# Tracing swaps in an antibody Fv against an EthD family reductase

The target is an EthD family reductase from Streptomyces.

Target sequence: MHRIVVEYFGPADPDAFDARYRDEHVALVRAIPGLVDFHLSHPRGLRGVTPYLVAEMSFADEDAVATALRSAELAEAREHAAGFEVASTALYTSSPRQP

Starting Fv, numbered sequentially along each chain: VH: QVQLVQSGAEVKKPGASVKVSCKASGYTFTSHSISWVRQAPGQGLEWMGVIFGDGITFYAQKLQGRVTMTTDTSTSTAYMELRSLRSDDTAVYYCARYKLLAPDVWGQGTTVTVSS VL: DIQMTQSPSSLSASVGDRVTITCRASEDGNITVSWYQQKPGKAPKLLIYATDNLQTGVPSRFSGSGSGTDFTLTISSLQPEDFATYYCQQSRGDRTFGQGTKLEIK

Co-folded model of the target and the binder:
């Protein structure tokens, strides 16, 4: 599985952020081509800086990730996310492997 | 109140180009993408493409190579240029603001007539 | 490339009738569908987005449903102002429209 991950830090209003994410953003993410799985979590911090929300989007292979990154659907989701009032975000790809 | 106001009707000869403008107001222009849709006389709607607030474009495959979409953020205006015009490009051309996977606000339309 | 086929192409109904219009996608692309109303000489008007979400200002007699390849617009009690042509649009790739359904009042 190959992943696109977005981390959101410090929403100004966590309840409003969650509602807008659920009611508007989820549909945009589900439209991304090649999406296999989509998981959300509100992490509980153990040490260091902890994001408020982690969004993980899974794809079958690296070509599917590349197609998603170039898609209009991801561009729309990204444009919508820029309107969230959060302290910061991180966006990256992740392809887990056994050590 | 979100509004999209388009430029006036155009008459063109085959082989020419046309550039239609779409001036937006009532929202932060770069926060939403603009889609272009056309409708030939008596026909249905045909999606032409989309331009995002950061200038990234996606064009309908059938129009690839003949269409260019641009924006001028200082005037909150989107443009669609269609080149190498043919008579079957005769249509009403609409711009529309995208919200949540759908165009929610439409311009009034611009009639483009391509005739010899 | 996902094509949308609307049915019926045209339909006559009376005020008060329940009307359904369907769109079928050529494949299951995990799409959503939006629905538009267009009156002669006017720009299309969005009714339903993301398959089942009612656009602000649209009367509650309009509803959308569907998944996979089959999507439906329903008008629960037809009103005189609902005489129009209706289009579906799918959400992926080239965002294609159905060919339209002309709704006429008997």
């Amino acid at each position: 599985m190959h992943r696109i991950v977005v981390e959101y830090f410090g929403p100004a209003d966590p309840d409003a952020f969650d509602a807008r994410y659920r009611d508007e953003h989820v549909a945009l993410v589900r439209a991304i081509p090649g999406l296999v799985d989509f998981h959300l979590s509100h992490p509980r911090g153990l040490r260091g800086v902890t994001p408020y929300l982690v969004a993980e989007m899974s794809f079958a292979d690296e070509d599917a990730v590349a197609t998603a990154l170039r898609s209009a659907e991801l561009a729309e989701a990204r444009e919508h996310a820029a309107g969230f009032e959060v302290a910061s975000t991180a966006l990256y790809t992740s392809s887990p492997r056994q050590p | 109140q979100v509004q999209l106001v388009q430029s006036g009707a155009e008459v063109k000869k085959p082989g020419a180009s046309v550039k239609v403008s779409c001036k937006a107001s009532g929202y932060t222009f770069t926060s939403h993408s603009i889609s272009w849709v056309r409708q030939a006389p008596g026909q249905g709607l045909e999606w032409m493409g989309v331009i995002f607030g950061d200038g990234i474009t996606f064009y309908a495959q059938k129009l690839q190579g003949r269409v260019t979409m641009t924006t001028d953020t200082s005037t909150s205006t989107a443009y669609m240029e269609l080149r190498s015009l043919r008579s079957d490009d005769t249509a009403v051309y609409y711009c529309a603001r995208y919200k949540l996977l759908a165009p929610d606000v439409w311009g009034q339309g611009t009639t483009v007539t391509v005739s010899s | 490339d996902i094509q949308m086929t609307q049915s019926p192409s045209s339909l006559s109904a009376s005020v008060g009738d329940r009307v359904t219009i369907t769109c079928r996608a050529s494949e299951d692309g995990n799409i959503t569908v939006s629905w538009y109303q267009q009156k002669p000489g006017k720009a299309p008007k969005l009714l339903i987005y993301a398959t089942d979400n009612l656009q602000t200002g649209v009367p509650s007699r309009f509803s959308g449903s569907g998944s996979g390849t089959d999507f439906t617009l329903t008008i629960s009690s037809l009103q005189p102002e609902d005489f129009a042509t209706y289009y579906c649009q799918q959400s992926r790739g080239d965002r294609t429209f159905g060919q339209g359904t002309k709704l006429e009042i008997k």

All structures and outcomes here are computed predictions, and none has been measured.

## CDR-H1, CDR-H2 and CDR-L1

The first candidate carries heavy-chain S33G+D54T and ranks worse than the starting design, which remains the reference until a candidate outranks it. Heavy-chain S33, in CDR-H1, makes a backbone hydrogen bond to target E79, while heavy-chain D54, in CDR-H2, forms a salt bridge with target R78. Glycine retains the backbone groups, but threonine cannot supply the negative charge. The new complex is too uncertain to show contacts, and neither swap can be singled out.

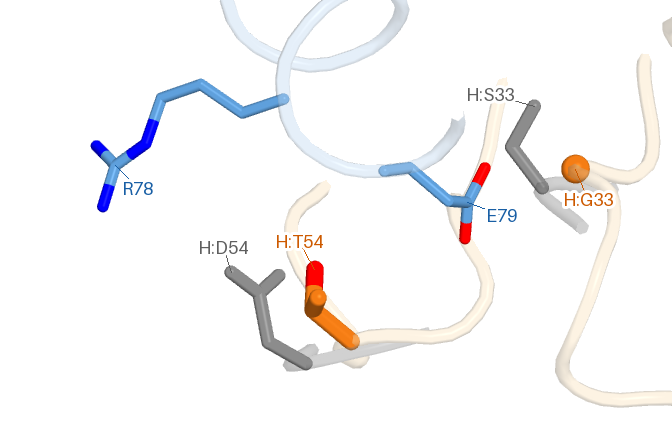
Heavy-chain S33G+D54T beside target R78 and E79, with old side chains gray, new ones orange and target residues blue. The close-ups each come from a single predicted structure, whose polar contacts are dashed; a bond that most other predictions lack is treated as absent in the text.

With heavy-chain F52L + light-chain N30F, the design ranks far worse. In the reference, heavy-chain F52 of CDR-H2 lies against target A72, A75 and E76, where the small alanines leave room for a flat ring. Light-chain N30, in CDR-L1, hydrogen bonds to the backbone of target R30. The swaps remove both that ring and the bonding amide, and no reliable binding arrangement emerges.

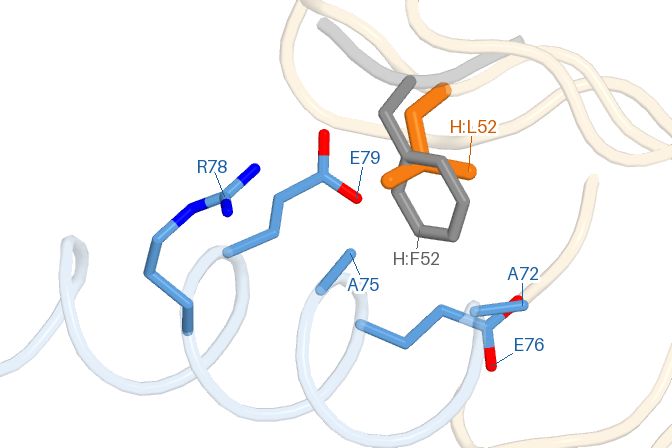
Heavy-chain F52L with target A72, A75, E76, R78 and E79.

## CDR-L3 and the aromatic residues of CDR-H2

Light-chain R92T ranks about the same as the reference and is not kept. This CDR-L3 arginine hydrogen bonds to the backbone of target A31 and I32 and rests against P33, whereas threonine only grazes target A31 and E73. The arginine's contacts look substantial, yet they appear to contribute little to predicted binding.

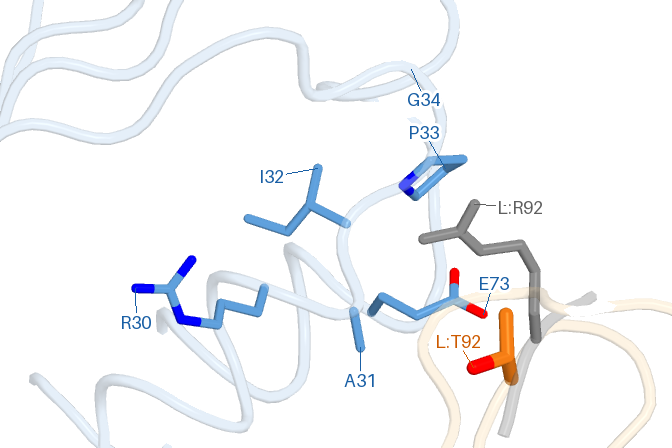
Light-chain R92T with target R30 through G34 and E73.

Heavy-chain F58P + light-chain R95N ranks far worse. Heavy-chain F58, in CDR-H2, covers target R70, S71 and A72, and light-chain R95, in CDR-L3, forms a salt bridge with target E76. Proline gives up the aromatic surface and constrains the backbone, while asparagine gives up the charge. Either could explain why the Fv cannot be placed with confidence.

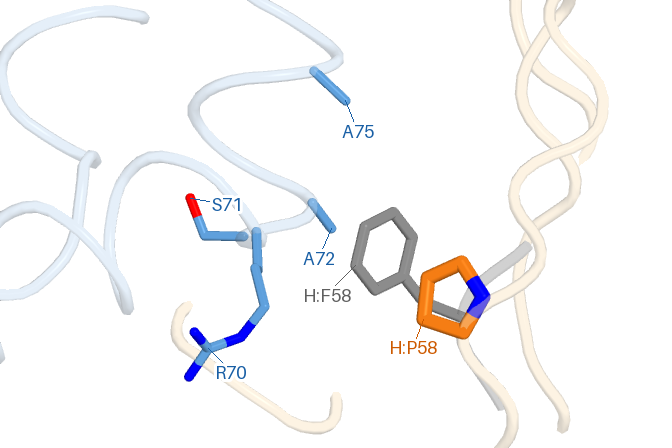
Heavy-chain F58P laid onto the earlier design's pose, with target R70, S71, A72 and A75.

On its own, heavy-chain F52I ranks worse. Isoleucine is still hydrophobic, but it branches close to the backbone and lacks the flat face that phenylalanine presents to target A72, A75 and E76. Its own contacts are unresolved. The result suggests that shape matters on this helix surface, and that being nonpolar is not enough.

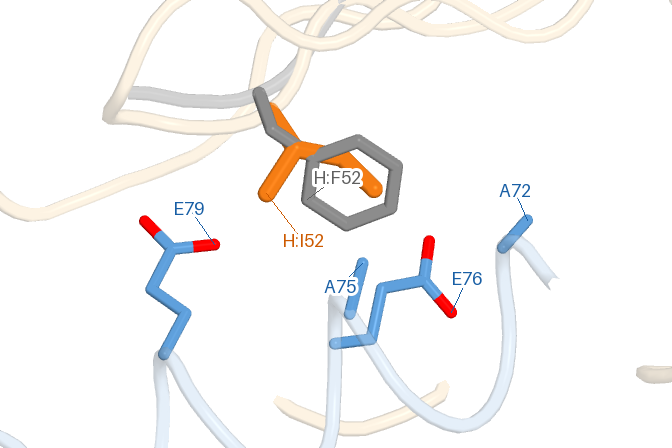
Heavy-chain F52I with target A72, A75, E76 and E79.

The single swap light-chain R95E ranks far worse. It puts a negative charge where arginine pairs with target E76, and target E73 is also nearby. The resulting geometry is uncertain, but a reasonable inference is that attraction turns into repulsion along this acidic stretch of helix. A need for positive charge would also fit the earlier candidate with asparagine here.

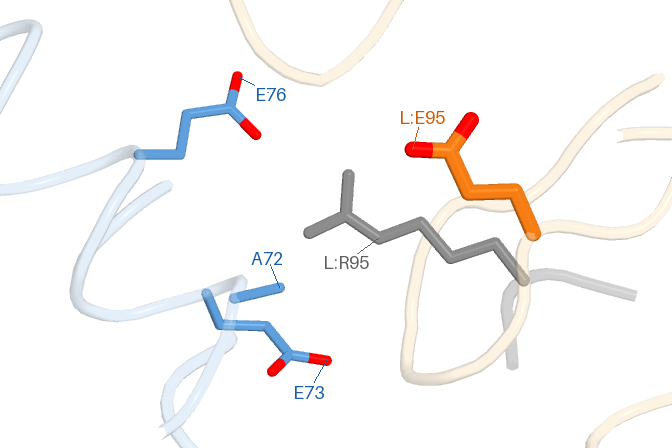
Light-chain R95E with target A72, E73 and E76.

A candidate with only heavy-chain F58T also ranks far worse. The phenylalanine spreads across target R70, S71 and A72, and a short, partly polar threonine is unlikely to cover the same ground. There is no dependable model of the new interface, but lost packing would account for both this result and the one involving proline.

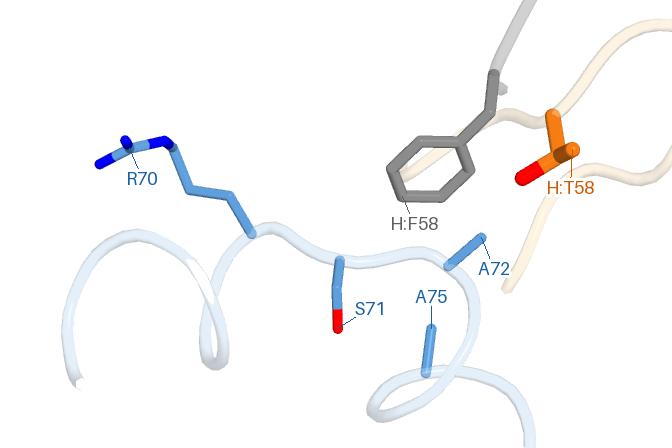
Heavy-chain F58T with target R70, S71, A72 and A75.

Combining heavy-chain F52L+F58I gives a design that ranks far worse. In the reference, the two rings share a patch running from target R70 to E76, and both touch A72. Leucine and isoleucine preserve the hydrophobic character with less surface, and the Fv finds no convincing position. This agrees with the single swaps at these sites, although it does not reveal how the cost divides between them.

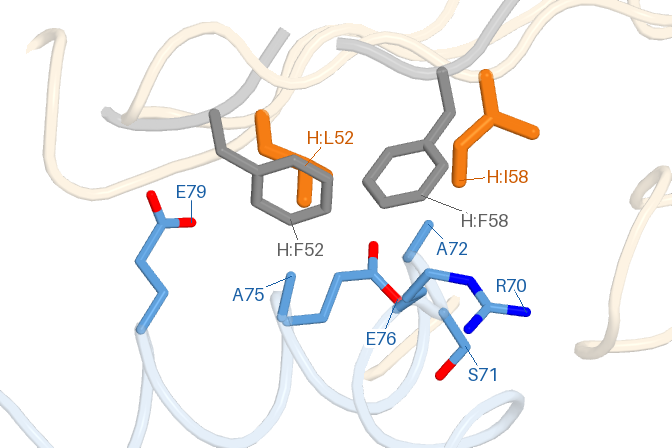
Heavy-chain F52L+F58I with target R70, S71, A72, A75, E76 and E79.

## The heavy chain near target R78 and E79

Heavy-chain H32Y+F52W ranks far worse as well. Heavy-chain H32, in CDR-H1, only brushes target E79, while F52 sits directly on the helix. Both replacements are larger aromatics, so crowding is plausible, but the modelled complex is too doubtful to confirm it. Because the swaps arrive together, tryptophan cannot be blamed alone.

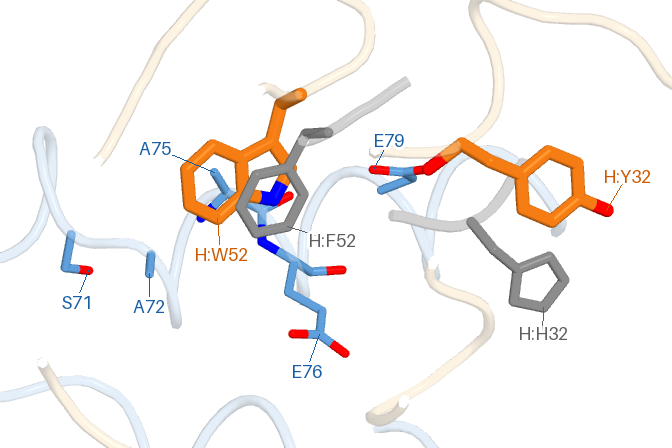
Heavy-chain H32Y+F52W with target S71, A72, A75, E76 and E79.

After heavy-chain D54K, the candidate ranks worse. Aspartate pairs with target R78, and lysine would confront that arginine with another positive charge. Where the lysine ends up is unclear. Losing the salt bridge is a possible explanation, and one that would apply equally to the threonine in the first candidate.

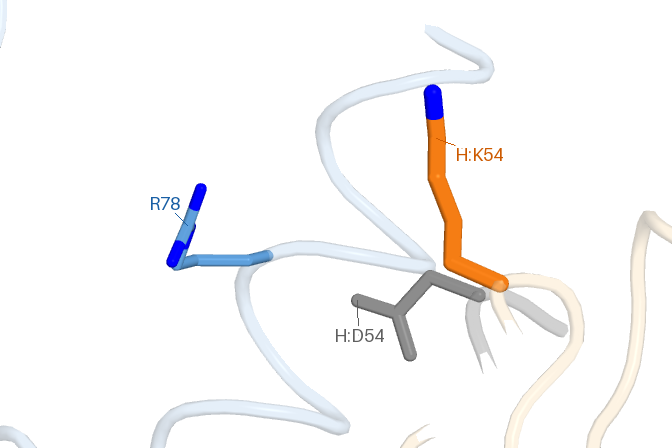
Heavy-chain D54K with target R78.

## CDR-H3 and the contacts around target E76 and E79

Heavy-chain P103N ranks better and becomes the reference. Neither proline nor asparagine makes a consistent target contact from this CDR-H3 position. The difference appears elsewhere in the loop, where heavy-chain Y98 now presses against target E76. Proline restricts backbone geometry, so replacing it may let the loop settle differently. A residue can thus matter to an interface without being part of it.

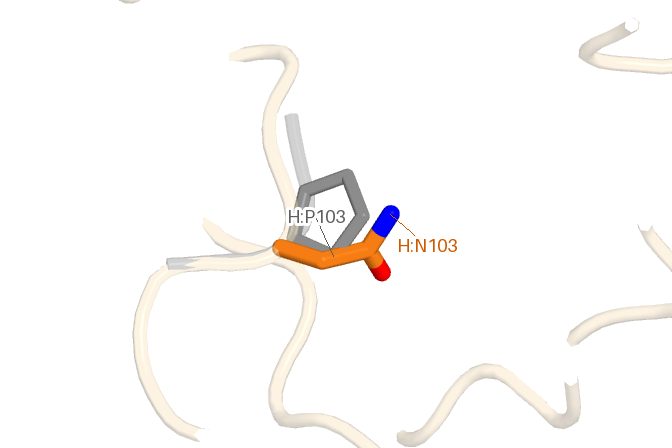
Heavy-chain P103N, with no target residue close enough to be drawn.

Against this new reference, heavy-chain S33T ranks far worse. Threonine keeps the backbone hydrogen bond to target E79 and adds another hydrogen bond to the same glutamate, so the contacts do not explain the drop. The extra methyl group may be awkward to accommodate. Whatever the cause, an added hydrogen bond does not guarantee stronger predicted binding.

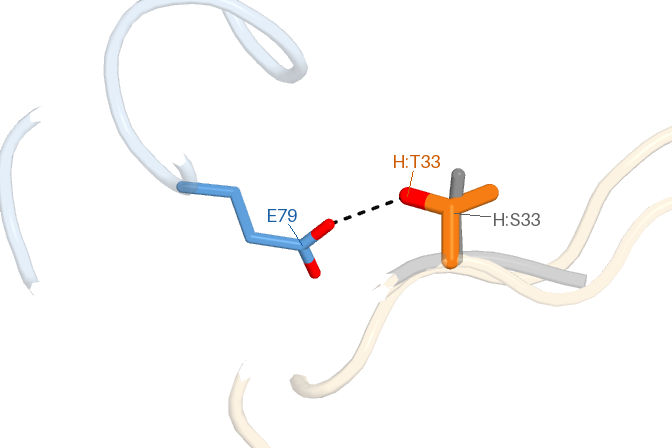
Heavy-chain S33T with target E79.

The pair heavy-chain S33R+Y98F likewise ranks far worse. Arginine might seem a natural partner for target E79, but serine meets that residue through a backbone hydrogen bond, a close approach that may leave little room for a long side chain. Phenylalanine, meanwhile, removes the hydroxyl from the tyrosine lying against target E76. With no trustworthy structure and two swaps, the cause stays open.

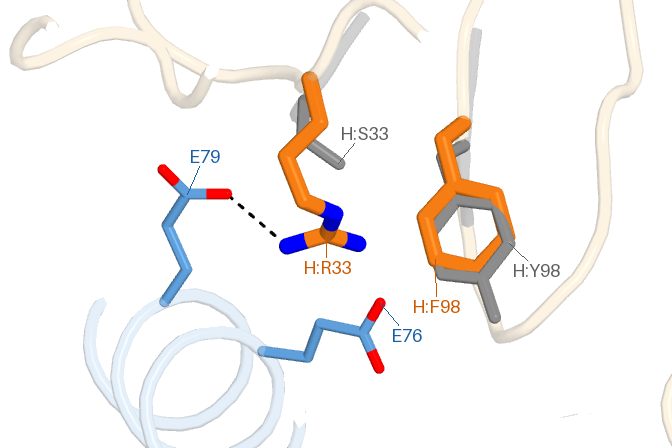
Heavy-chain S33R+Y98F with target E76 and E79.

Heavy-chain F52M + light-chain R92N ranks about level with the reference and is not carried forward. Heavy-chain F52 by now contacts target A72, A75, E76 and E79, and methionine retains all but A72. Light-chain N92 gives up the arginine's bonds to the target backbone and merely skims A31 and E73. Elsewhere, heavy-chain S33 gains a hydrogen bond to target E76, heavy-chain L101 loses its backbone bond to that residue, and heavy-chain F58 loses contact with target R70. Flexible, unbranched methionine may follow the helix better than isoleucine does, although gains and losses could be cancelling here.

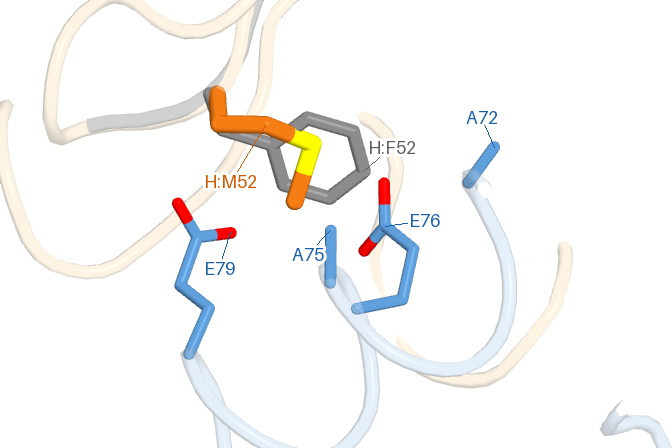
Heavy-chain F52M with target A72, A75, E76 and E79.

With heavy-chain S33K + light-chain R92F, the design ranks far worse, and its contacts cannot be read reliably. Phenylalanine cannot reproduce the arginine's hydrogen bonds to target A31 and I32, but candidates with threonine or asparagine there lose them at little apparent cost. Suspicion therefore leans toward the lysine, another long side chain beside target E79. A penalty from the bulky phenylalanine cannot be excluded.

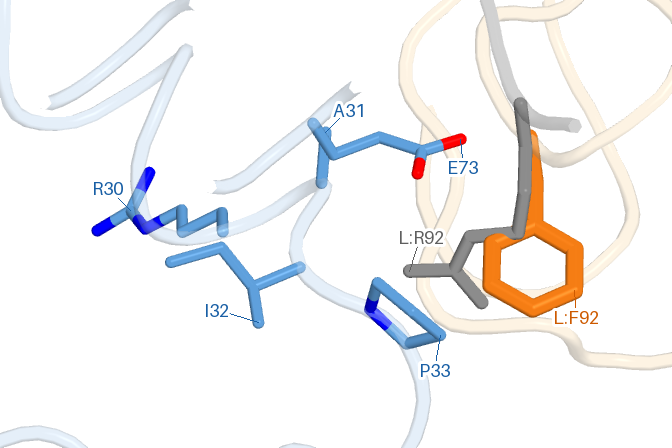
Light-chain R92F with target R30, A31, I32, P33 and E73.

## CDR-H3 and the target surface from R20 to A31

Heavy-chain S31G+L101F ranks better, and both swaps join P103N in the reference. Heavy-chain position 31, in CDR-H1, has only marginal contact with target E79 before and after. In CDR-H3, L101 rests on target L28, whereas phenylalanine reaches A27, L28 and A31 while keeping the backbone hydrogen bond to target E76. A leucine flanked by alanines offers a nonpolar surface well suited to a broad ring. The wider packing is the likelier source of the gain, though neither swap is tested alone.

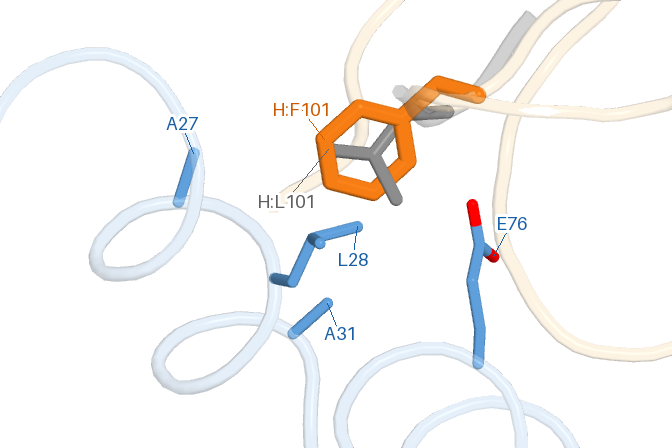
Heavy-chain L101F with target A27, L28, A31 and E76.

Next comes heavy-chain S33G+K99R, which ranks better and takes over as the reference. In CDR-H3, K99 hardly reaches target E76, but arginine forms a salt bridge with target E24. It also comes close to the positive charge of target R20, a drawback the design appears to tolerate. Heavy-chain G33 preserves the backbone hydrogen bond to target E79, consistent with a site that prefers small residues. The salt bridge is an appealing explanation, but glycine may contribute too. Its presence here also hints that D54T is the costly swap in the first candidate, although the surrounding sequence differs.

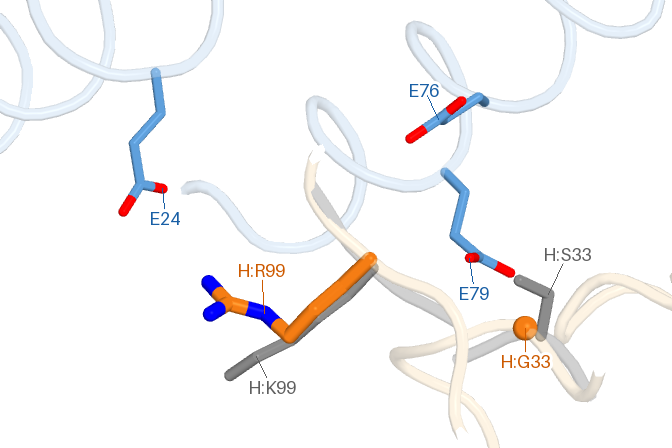
Heavy-chain S33G+K99R with target E24, E76 and E79.

## CDR-L2 and CDR-L3

Light-chain D52S+R92K leaves the ranking essentially unchanged, so the reference stands. Light-chain position 52, in CDR-L2, has no persistent target contact with either residue. Light-chain R92 at this stage hydrogen bonds to the backbone of target A31, and lysine trades that for a glancing contact with target E73. Once again, this arginine's bond seems dispensable.

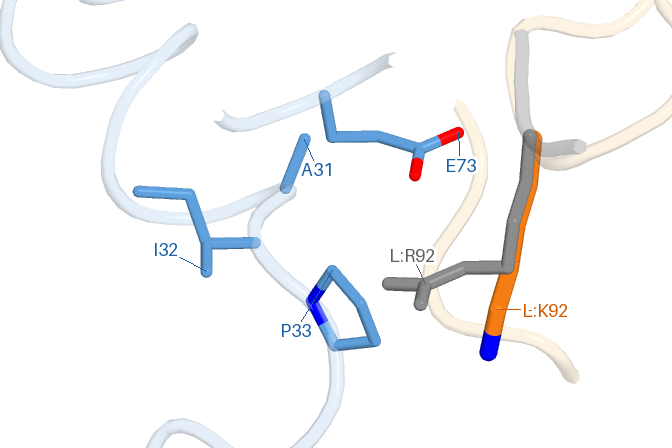
Light-chain R92K with target A31, I32, P33 and E73.

## The interface as a whole

The best design carries heavy-chain S31G+S33G+K99R+L101F+P103N with the starting light chain. It ranks far better than the starting design, and its interface is predicted with confidence.

Final Fv: VH: QVQLVQSGAEVKKPGASVKVSCKASGYTFTGHGISWVRQAPGQGLEWMGVIFGDGITFYAQKLQGRVTMTTDTSTSTAYMELRSLRSDDTAVYYCARYRLFANDVWGQGTTVTVSS VL: DIQMTQSPSSLSASVGDRVTITCRASEDGNITVSWYQQKPGKAPKLLIYATDNLQTGVPSRFSGSGSGTDFTLTISSLQPEDFATYYCQQSRGDRTFGQGTKLEIK

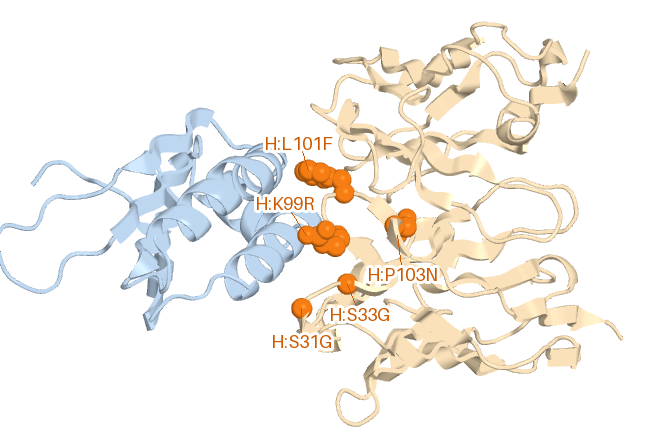
The whole final complex, with the target pale blue, the binder pale orange and the side chains that differ from the start as orange spheres.

The predictions favor a binder that covers the target's small nonpolar residues while giving its glutamates polar partners. Along target R70 to E79, that means phenylalanines at heavy-chain 52 and 58, with methionine a possible alternative at 52. Light-chain 95 is best left positive, and its arginine pairs with both target E73 and E76 in the final model. Target E76 also takes hydrogen bonds from heavy-chain Y98 and the backbone of heavy-chain L100 and F101. Target E79 makes backbone bonds with heavy-chain G33 and G53, and position 33 does best with glycine or serine.

On the target's other helical stretch, the favored design has a broad hydrophobic ring at heavy-chain 101 against target A27, L28 and A31, and an arginine at heavy-chain 99 reaching target E24. Behind these contacts, asparagine is preferred to proline at heavy-chain 103. Light-chain 92 appears to accept several polar side chains.

The predictions argue against smaller branched residues in place of the CDR-H2 rings, anything larger than serine at heavy-chain 33, and a negative charge at light-chain 95. They also favor aspartate over lysine at heavy-chain 54, even though its salt bridge with target R78 is not among the final design's contacts.